The target was virulence-associated protein A from Alphaproteobacteria.

Target sequence: MTTRNPERCPSHPGEILAEALENLDISKTEIARILQISRQHLHGVLKGTRPVTAATAARIGKLLGNGPALWLQLQANYDTWHALRDIDVSSIPTLTVGSVDAQIEHSH

Starting nanobody, numbered sequentially rather than by an antibody scheme: EVQLVESGGGLVQPGGSLRLSCAASGFTFEVFNMSWVRQAPGKGLEWVATIRASGSKTDYVDSVKGRFTISRDNAKKSLYLQMNSLRAEDTAVYYCAAHLGSSPRDLEFLQYRGQGTLVTVSS

Folding the sequences together gives this model.
């Protein structure tokens, strides 16, 4: 498998889902009914404004026959790429076992 | 159980033709985009061609354009690759692959891949 370019923004799982659902020739209203979620919830996922949760991944994975795992991995890739760019973590230290243990030992 | 089973490989002389087939089962074939990828001896995987789930759109790596034709039959759950004007550099194991994303080079969208069929182009 080709290694992913870490500089490229991963696709939101909703983009991939939207393409797959286009092939079914079924209205979004009927898809939402079959998935047992609101049309508003489905729309949010397809537009990328709502995440694919584990519950939604299970429903989509059943519908398409591919299970939940790919959907959750796609969501995690998307969220991680954005978090590492959107969240400033520069003031958070990377702890080591020695630094934590040394603090505990010196407090005696 | 999901299966993708390739067939049609073999030994052929340069300039010859082969038709590869891939039989799919265990998933909703008509929802997936399908690709052929190949691996030459000692090399990495190379994307060859993609066909959209509906069959409406195809795309090819430049080195095979005009010589190879990808097609699918959703009623038979089957994918095909017609290979004409074969060259020694086409020698590889050819894999059938199913994916949901539109970019086959980002293989993280690859859901399923078959075991492959060997094509040898040699005098």
């Amino acid at each position: 498998m080709t290694t992913r370019n870490p500089e490229r923004c991963p696709s939101h799982p909703g983009e991939i889902l939207a393409e797959a659902l286009e092939n079914l020739d079924i209205s979004k209203t009927e898809i939402a009914r079959i998935l047992q979620i609101s049309r508003q919830h489905l729309h949010g996922v397809l537009k990328g404004t709502r995440p694919v949760t584990a519950a939604t991944a299970a429903r989509i994975g059943k519908l398409l026959g591919n299970g939940p795992a790919l959907w959750l991995q796609l969501q995690a890739n998307y969220d991680t790429w954005h978090a590492l760019r959107d969240i400033d973590v520069s003031s958070i230290p990377t702890l080591t076992v020695g630094s934590v243990d040394a603090q505990i030992e010196h407090s005696h | 159980e999901v299966q993708l089973v390739e067939s049609g490989g073999g030994l052929v002389q340069p300039g010859g033709s082969l038709r590869l087939s891939c039989a799919a089962s265990g998933f909703t074939f008509e929802v997936f985009n399908m690709s052929w990828v190949r691996q030459a001896p000692g090399k990495g995987l190379e994307w060859v061609a993609t066909i959209r789930a509906s069959g409406s759109k195809t795309d090819y790596v430049d080195s095979v354009k005009g010589r190879f034709t990808i097609s699918r039959d959703n009623a038979k759950k089957s994918l095909y690759l017609q290979m004409n004007s074969l060259r020694a550099e086409d020698t590889a194991v050819y894999y059938c692959a199913a994916h949901l994303g539109s970019s086959p080079r980002d293989l993280e969208f690859l859901q399923y891949r078959g075991q492959g069929t060997l094509v040898t182009v040699s005098s």

All structures and outcomes here were computed, and none has been tested at the bench.

## Mutant 1

With Val31Ala + Ala53Gly + Glu108Leu, the complex was predicted to form far more readily, and this mutant became the template for further mutations. In the binder's CDR1, Val31 had rested against target Leu24 and Leu64, while Ala31 kept only Leu24. In CDR2, Gly53 just grazed target Asn23, where alanine had packed. In CDR3, Leu108 gave up the salt bridge to target Arg4, and Asp106 lost its own to target Arg8.

Lost contacts hardly explain a gain. Smaller side chains may have let the binder sit more comfortably against the target helix, but no mutation was tested alone.

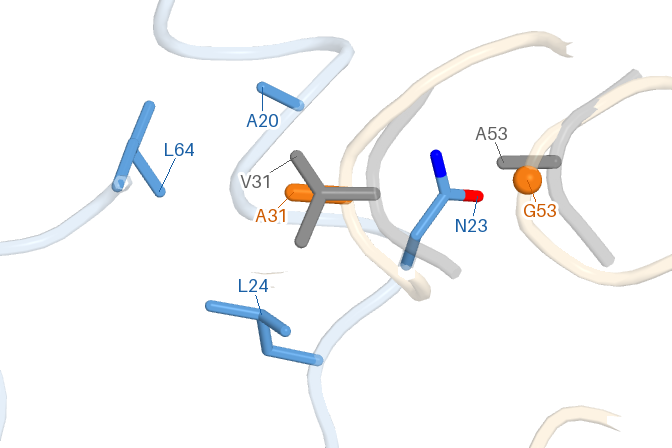
Val31Ala and Ala53Gly, with old side chains in gray, new ones in orange and target Ala20, Asn23, Leu24 and Leu64 in blue. Throughout, dashed lines are the polar contacts of just the one model drawn; the text counts only contacts that most of the models share.

## Mutant 2

The predicted affinity of Phe32Glu + Gly53Ala + Gly101Tyr came out far behind the template's. Binder Phe32 had leaned on target Asn66, and Gly101 had skimmed target Ile16 and Glu19. The mutant could not be placed reliably, so blaming the new charge at 32 or the bulk at 101 would be a guess.

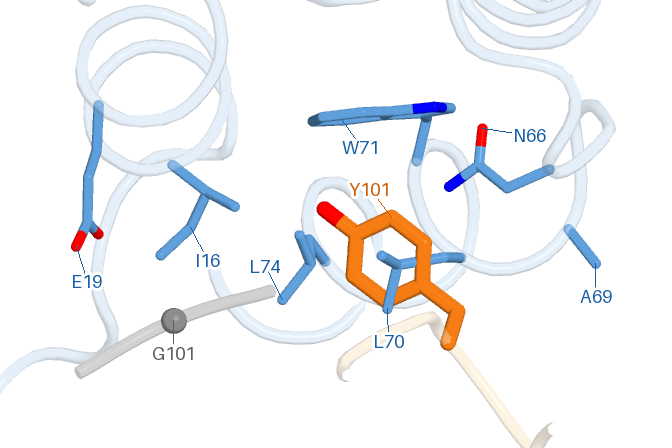
Gly101Tyr, laid onto the template's pose, near target Ile16, Glu19, Leu70 and Trp71.

## Mutant 3

Given Glu30Tyr + Leu100Ile, the nanobody was expected to bind much worse. Its Glu30 had only brushed target Asn23 and Leu24, but Leu100 had nestled among target Ile16, Leu70 and Trp71. No trustworthy pose emerged. Isoleucine branches closer to the backbone and may have fitted that hydrophobic patch poorly, though the tyrosine could also have been responsible.

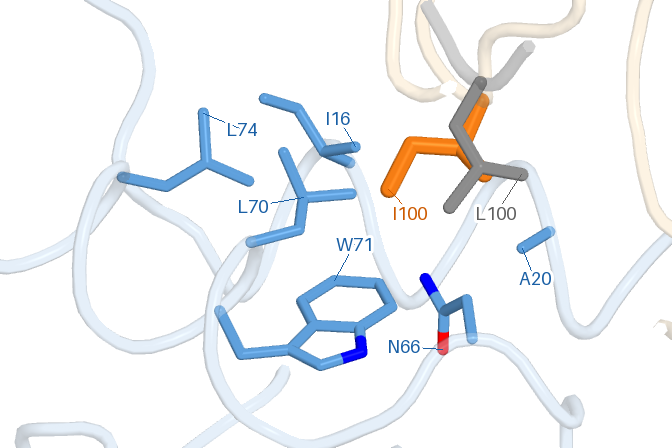
Leu100Ile beside target Ile16, Leu70, Trp71 and Leu74.

## Mutant 4

For Glu30Lys + Gln111Asn, predicted affinity improved, and both mutations entered the template. Binder Lys30 packed against target Asn23, which the glutamate had hardly reached. The shorter Asn111 drew back from target Leu70, while binder Val2 picked up target Asn66. Lysine plausibly suited a stretch of target carrying the acidic Glu19 and Asp25, although no salt bridge appeared.

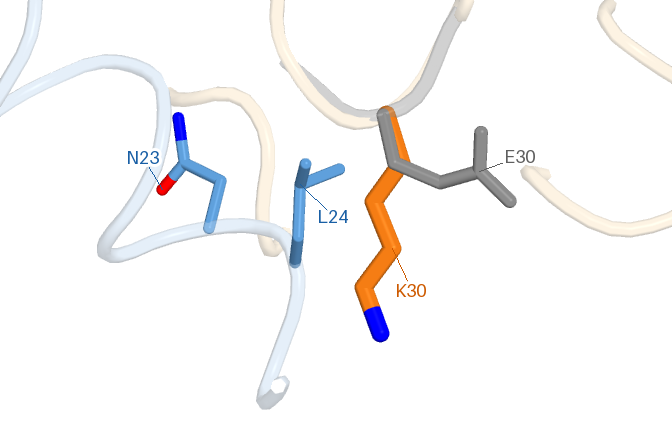
Glu30Lys next to target Asn23 and Leu24.

## Mutant 5

After Leu100Thr + Leu108Met + Leu110Gln, the complex was predicted to form far less readily. Binder Thr100 kept target Ile16 but lost Leu70 and Trp71. In the template, Leu108 had by now settled on target Ile16 and Leu74, and Leu110 lay on target Met1; neither replacement held a lasting contact. The binder shifted, and its Asp106 lost a hydrogen bond to target Ser11. Reduced hydrophobic packing by CDR3 was the likely cost.

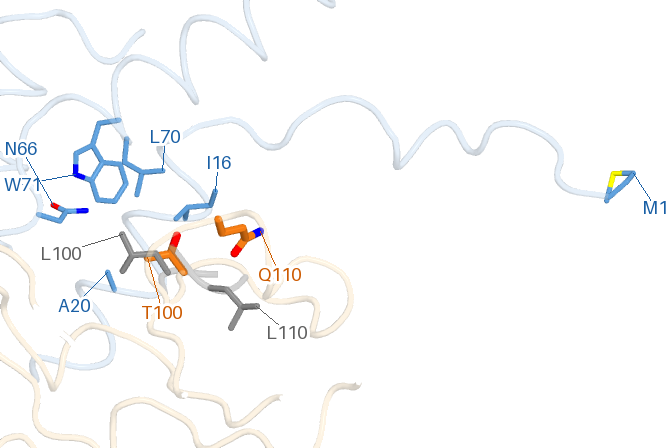
Leu100Thr and Leu110Gln with target Met1, Ile16, Leu70 and Trp71.

## Mutant 6

Gly53Ala + Leu108Gly + Phe109Ala fell behind the template in computed affinity. Binder Gly108 had no side chain to cover target Ile16 and Leu74, whereas the contacts at 53 and 109 were marginal or absent both before and after. The pose moved: binder Lys30 gained target Leu24, but Val2 left target Asn66, and Ala31 lost both target Leu24 and its backbone hydrogen bond to target Asn23. The damage seemed to spread beyond the mutated loops.

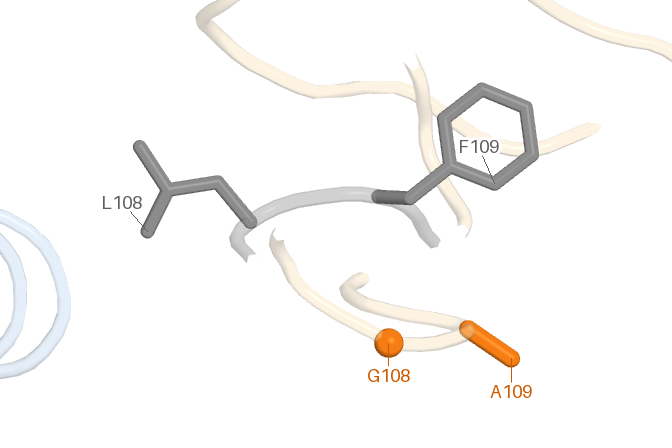
Leu108Gly and Phe109Ala, with the old binder laid onto the new pose and no target residue near enough to draw.

## Mutant 7

Lys30Ser + Ala31Phe was predicted to make binding much worse. The binder's Lys30 and Ala31 had together engaged target Asn23 and Leu24, and the mutant had no dependable pose. With the backbone at 31 close enough to hydrogen bond to the target, there was probably little room for a ring.

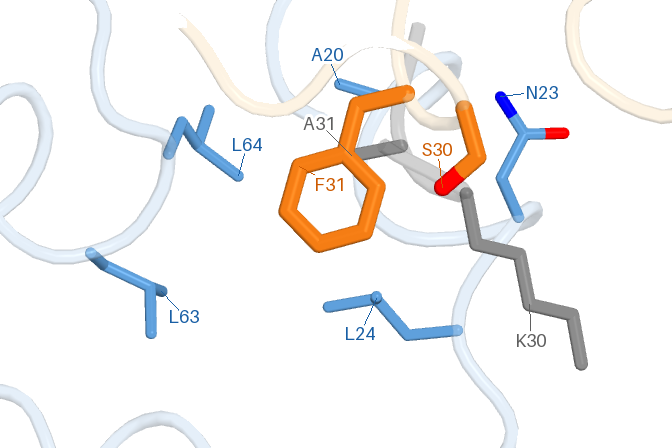
Ala31Phe and Lys30Ser near target Asn23, Leu24 and Leu64.

## Mutant 8

With Gly101Tyr + Asp106Gln + Leu107Trp, modelled affinity was compromised. Both aromatics made fuller contact than their predecessors, Tyr101 with target Ile16 and Leu74, and Trp107 with target Leu74. Binder Gln106, however, lost the aspartate's hydrogen bond to target Ser11 and its packing on target Ile16. New hydrophobic contacts evidently did not guarantee a gain.

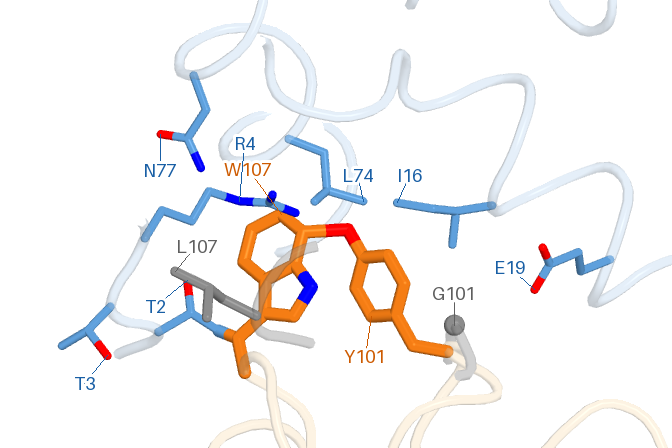
Gly101Tyr and Leu107Trp with target Thr2, Ile16, Glu19 and Leu74.

## Mutant 9

Ala31Val + Ser102Pro + Asp106Glu gave a complex expected to form far less readily. In the template, these binder positions had hydrogen bonded to target Asn23, Glu19 and Ser11, respectively. The mutant's placement was uncertain. Proline removes a hydroxyl and constrains the loop, and valine adds bulk at 31; either could have hurt.

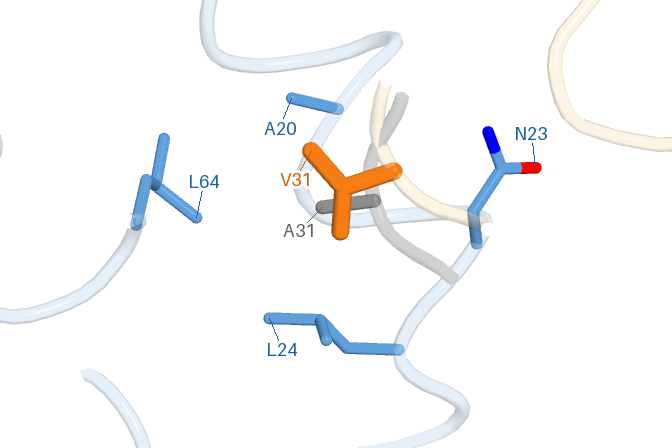
Ala31Val beside target Ala20, Asn23, Leu24 and Leu64.

## Mutant 10

Set against the template, Ala31Trp + Gly101Asn + Leu107Asp trailed badly in predicted affinity. No convincing pose was found. Binder Gly101 and Leu107 had scarcely met the target, so the likeliest culprit was tryptophan in the spot where Ala31 had fitted against target Asn23 and Leu24.

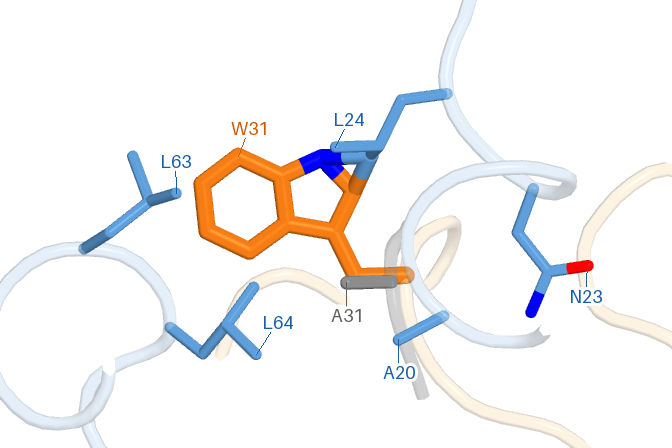
Ala31Trp among target Asn23, Leu24, Leu63 and Leu64.

## Mutant 11

Given Thr28Leu + Leu107Trp, the nanobody was expected to bind about as well, and the template stayed unchanged. Binder Leu28 lost threonine's hydrogen bond to the backbone of target Leu63, kept the packing and backbone pairing with target Leu64, and reached target Leu24, which binder Ala31 released. Packing may have compensated for the missing bond. At binder position 107, a faint touch on target Thr2 disappeared.

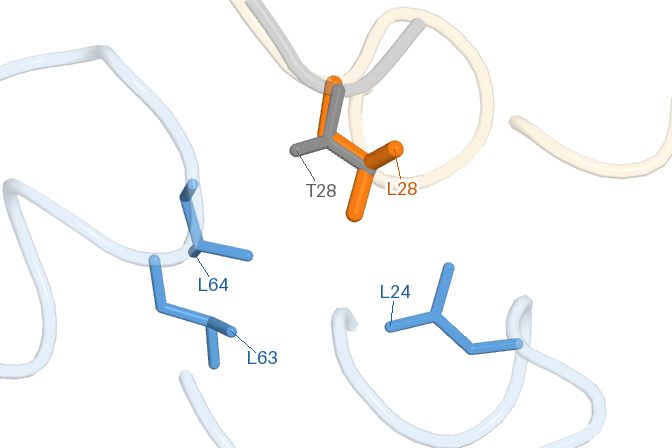
Thr28Leu against target Leu24, Leu63 and Leu64.

## Mutant 12

For Ala31Ile + Arg52Asp + Ser102Arg, predicted affinity was severely compromised. Target Glu19 had made a salt bridge with binder Arg52 and a hydrogen bond with binder Ser102. The mutant could not be positioned with confidence. Aspartate may have repelled that glutamate, and isoleucine may have crowded position 31.

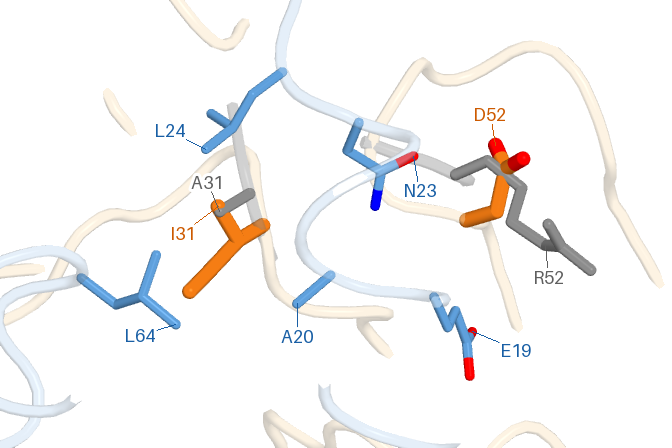
Ala31Ile and Arg52Asp near target Glu19, Asn23 and Leu24.

## Mutant 13

With Asp106Glu + Phe109Leu + Asn111Gln, the complex was predicted to form more readily, and all three were carried forward. Binder Leu109 covered target Ile16 and Leu74, whereas the template's Phe109 had no stable contact. The restored, longer Gln111 hydrogen bonded to target Asn66 and lay against target Leu70. Binder Glu106 let go of target Ser11 and Ile16, and binder Val2 left target Asn66.

CDR1 also engaged more fully: Lys30 met target Leu24, Phe32 met target Leu64, and Asn33 hydrogen bonded to target Asn23. Better seating of both loops probably outweighed the losses.

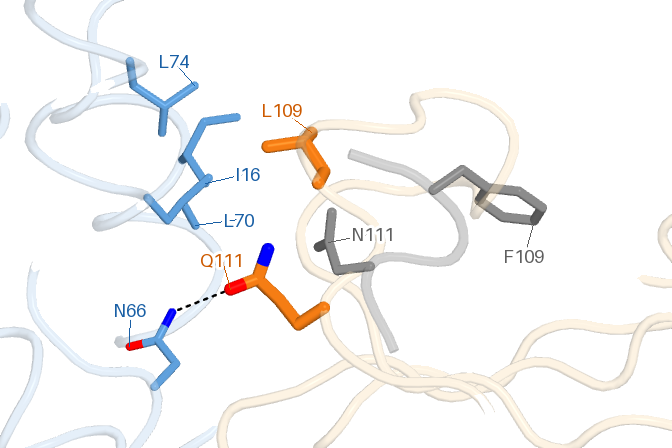
Phe109Leu and Asn111Gln, with the old binder laid onto the new pose, by target Ile16, Asn66, Leu70 and Leu74.

## Mutant 14

The computed affinity of Lys30Arg + Ala31Val came out far behind the new template's. Binder Arg30 merely brushed target Asn23, Leu24 and Asp25, losing lysine's packing. Val31 added target Leu64, but binder Thr28 lost its hydrogen bond to target Leu63 and its backbone pairing with Leu64, and binder Phe27 left target Gly65. The valine may have levered the start of CDR1 away.

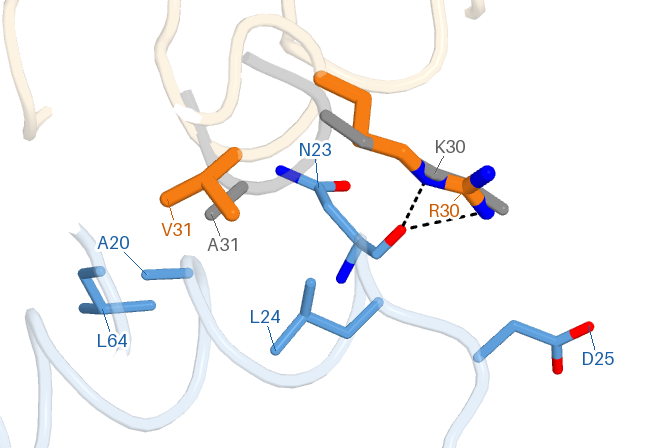
Ala31Val and Lys30Arg with target Asn23, Leu24, Asp25 and Leu64.

## Mutant 15

Carrying Phe32Pro + Tyr112Phe, the nanobody was predicted to bind much worse. Its Phe32 had lain across target Leu64 and Asn66, while proline only grazed target Asn23. Binder Phe112 and Gln111 gained packing on target Asn66, and binder Leu100 replaced Leu108 on target Leu70. Those gains apparently could not offset losing the ring or constraining CDR1.

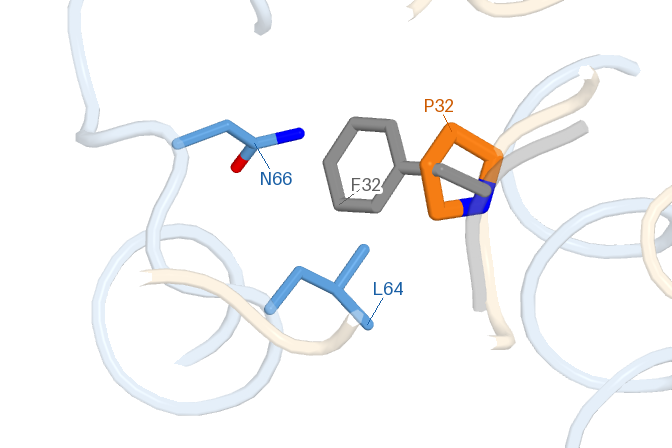
Phe32Pro beside target Leu64 and Asn66.

## Mutant 16

Ala31Val + Gly53Ala + Pro104Asp reduced the predicted affinity. The pose shifted, and binder Val31 pressed on target Ala20, Asn23 and Leu24 without the backbone hydrogen bond. Binder Lys30 and Asn33 lost target Asn23, which Ala53 still hardly reached, and Phe32 lost target Leu64. Asp104, previously an unengaged proline, grazed target Arg8, but binder Arg105 also came near that like charge. Both crowding and repulsion may have contributed.

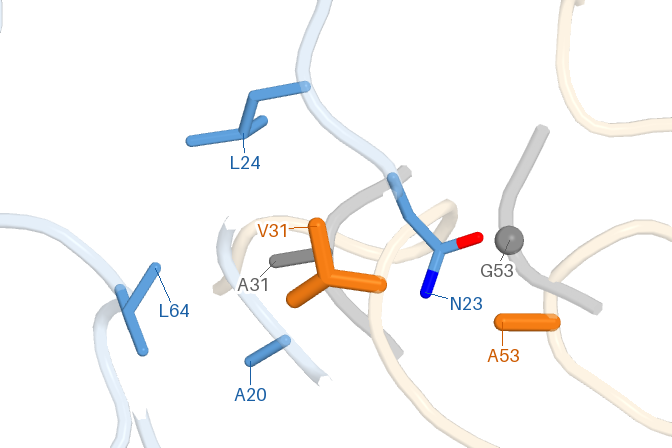
Ala31Val and Gly53Ala near target Ala20, Asn23, Leu24 and Leu64.

## Mutant 17

After Gly26Ala + Thr28Val + Ala31Val, the complex was expected to form far less readily. Valine resembles threonine in shape but lacks its hydroxyl, and binder Val28 lost the hydrogen bonds to the backbone of target Leu63 and Leu64. Val31 gained target Ala20 and Leu64, while its backbone bond to target Asn23 passed to binder Lys30. Binder residues 26 and 27 came off target Gly65, and Phe32 off target Leu64, suggesting that CDR1 had lost its anchor.

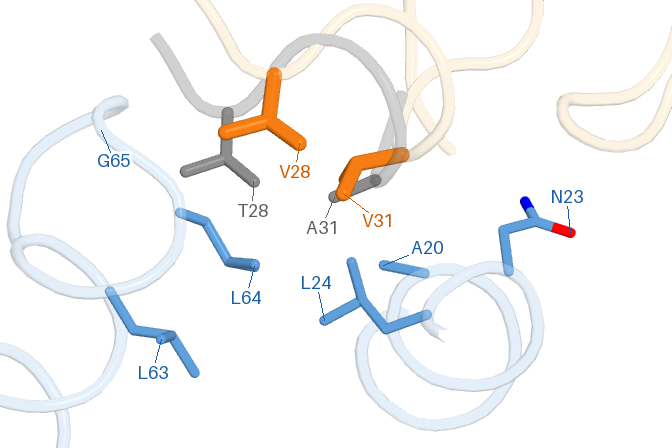
Ala31Val and Thr28Val with target Ala20, Leu24, Leu63 and Leu64.

## Mutant 18

Thr28Met + Arg52His + Gln111Met came out behind the template in predicted affinity. Binder Met28 behaved much like the tolerated Leu28, packing on target Leu24 and Leu64 and keeping the backbone pairing. That pointed tentatively to the other mutations: Met111 lost target Asn66 and Leu70, and His52 lost light contact with target Glu19 and Asn23. Binder Lys30 and Asn33 also disengaged, and new packing elsewhere on target Asn66 and Leu70 did not make up the difference.

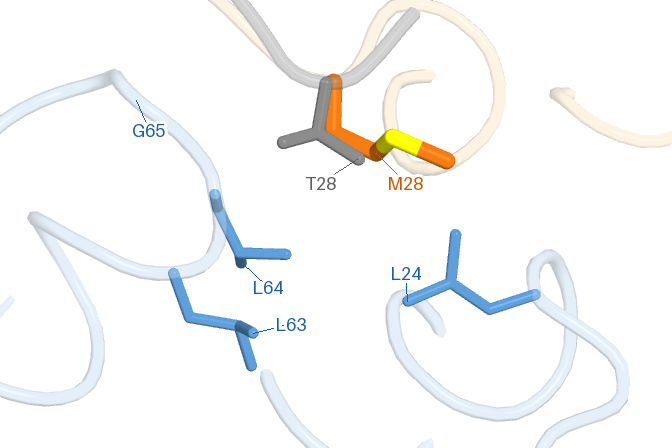
Thr28Met against target Leu24, Leu63, Leu64 and Gly65.

## What the predictions favored

The best design was mutant 13, predicted to bind far better than the starting nanobody and modelled with a confident interface. Its net mutations were Glu30Lys + Val31Ala + Ala53Gly + Asp106Glu + Glu108Leu + Phe109Leu.

Final sequence: EVQLVESGGGLVQPGGSLRLSCAASGFTFKAFNMSWVRQAPGKGLEWVATIRGSGSKTDYVDSVKGRFTISRDNAKKSLYLQMNSLRAEDTAVYYCAAHLGSSPRELLLLQYRGQGTLVTVSS

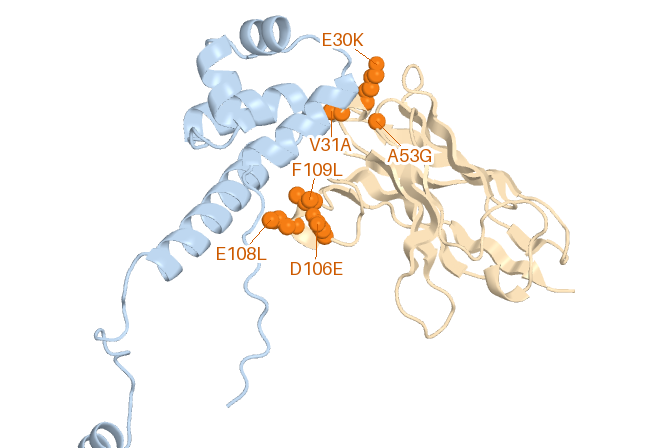
The final complex, with the target in pale blue, the binder in pale orange and side chains changed from the start as orange spheres.

The predictions favored a close-fitting CDR1. Binder position 28 paired with the backbone of target Leu64, with threonine adding hydrogen bonds or leucine substituting packing. Lys30, a small Ala31 and a polar Asn33 gathered around target Asn23 and Leu24, while the aromatic Phe27 and Phe32 covered target Leu64 to Asn66. In CDR3, they favored leucines at 100, 108 and 109 over the hydrophobic surface of target Ile16, Leu70, Trp71 and Leu74, with binder Gln111 hydrogen bonding to target Asn66. The starting salt bridges to target Arg4 and Arg8 appeared dispensable.

Because mutations always came in groups, each preference remained an inference. The most consistent warning was against enlarging binder Ala31, since every mutant that did so lost ground. The predictions also disfavored mutants that put valine at 28, removed the ring at 32, replaced Arg52, restored alanine at 53, enlarged Gly101, or gave up the leucines at 100 and 108.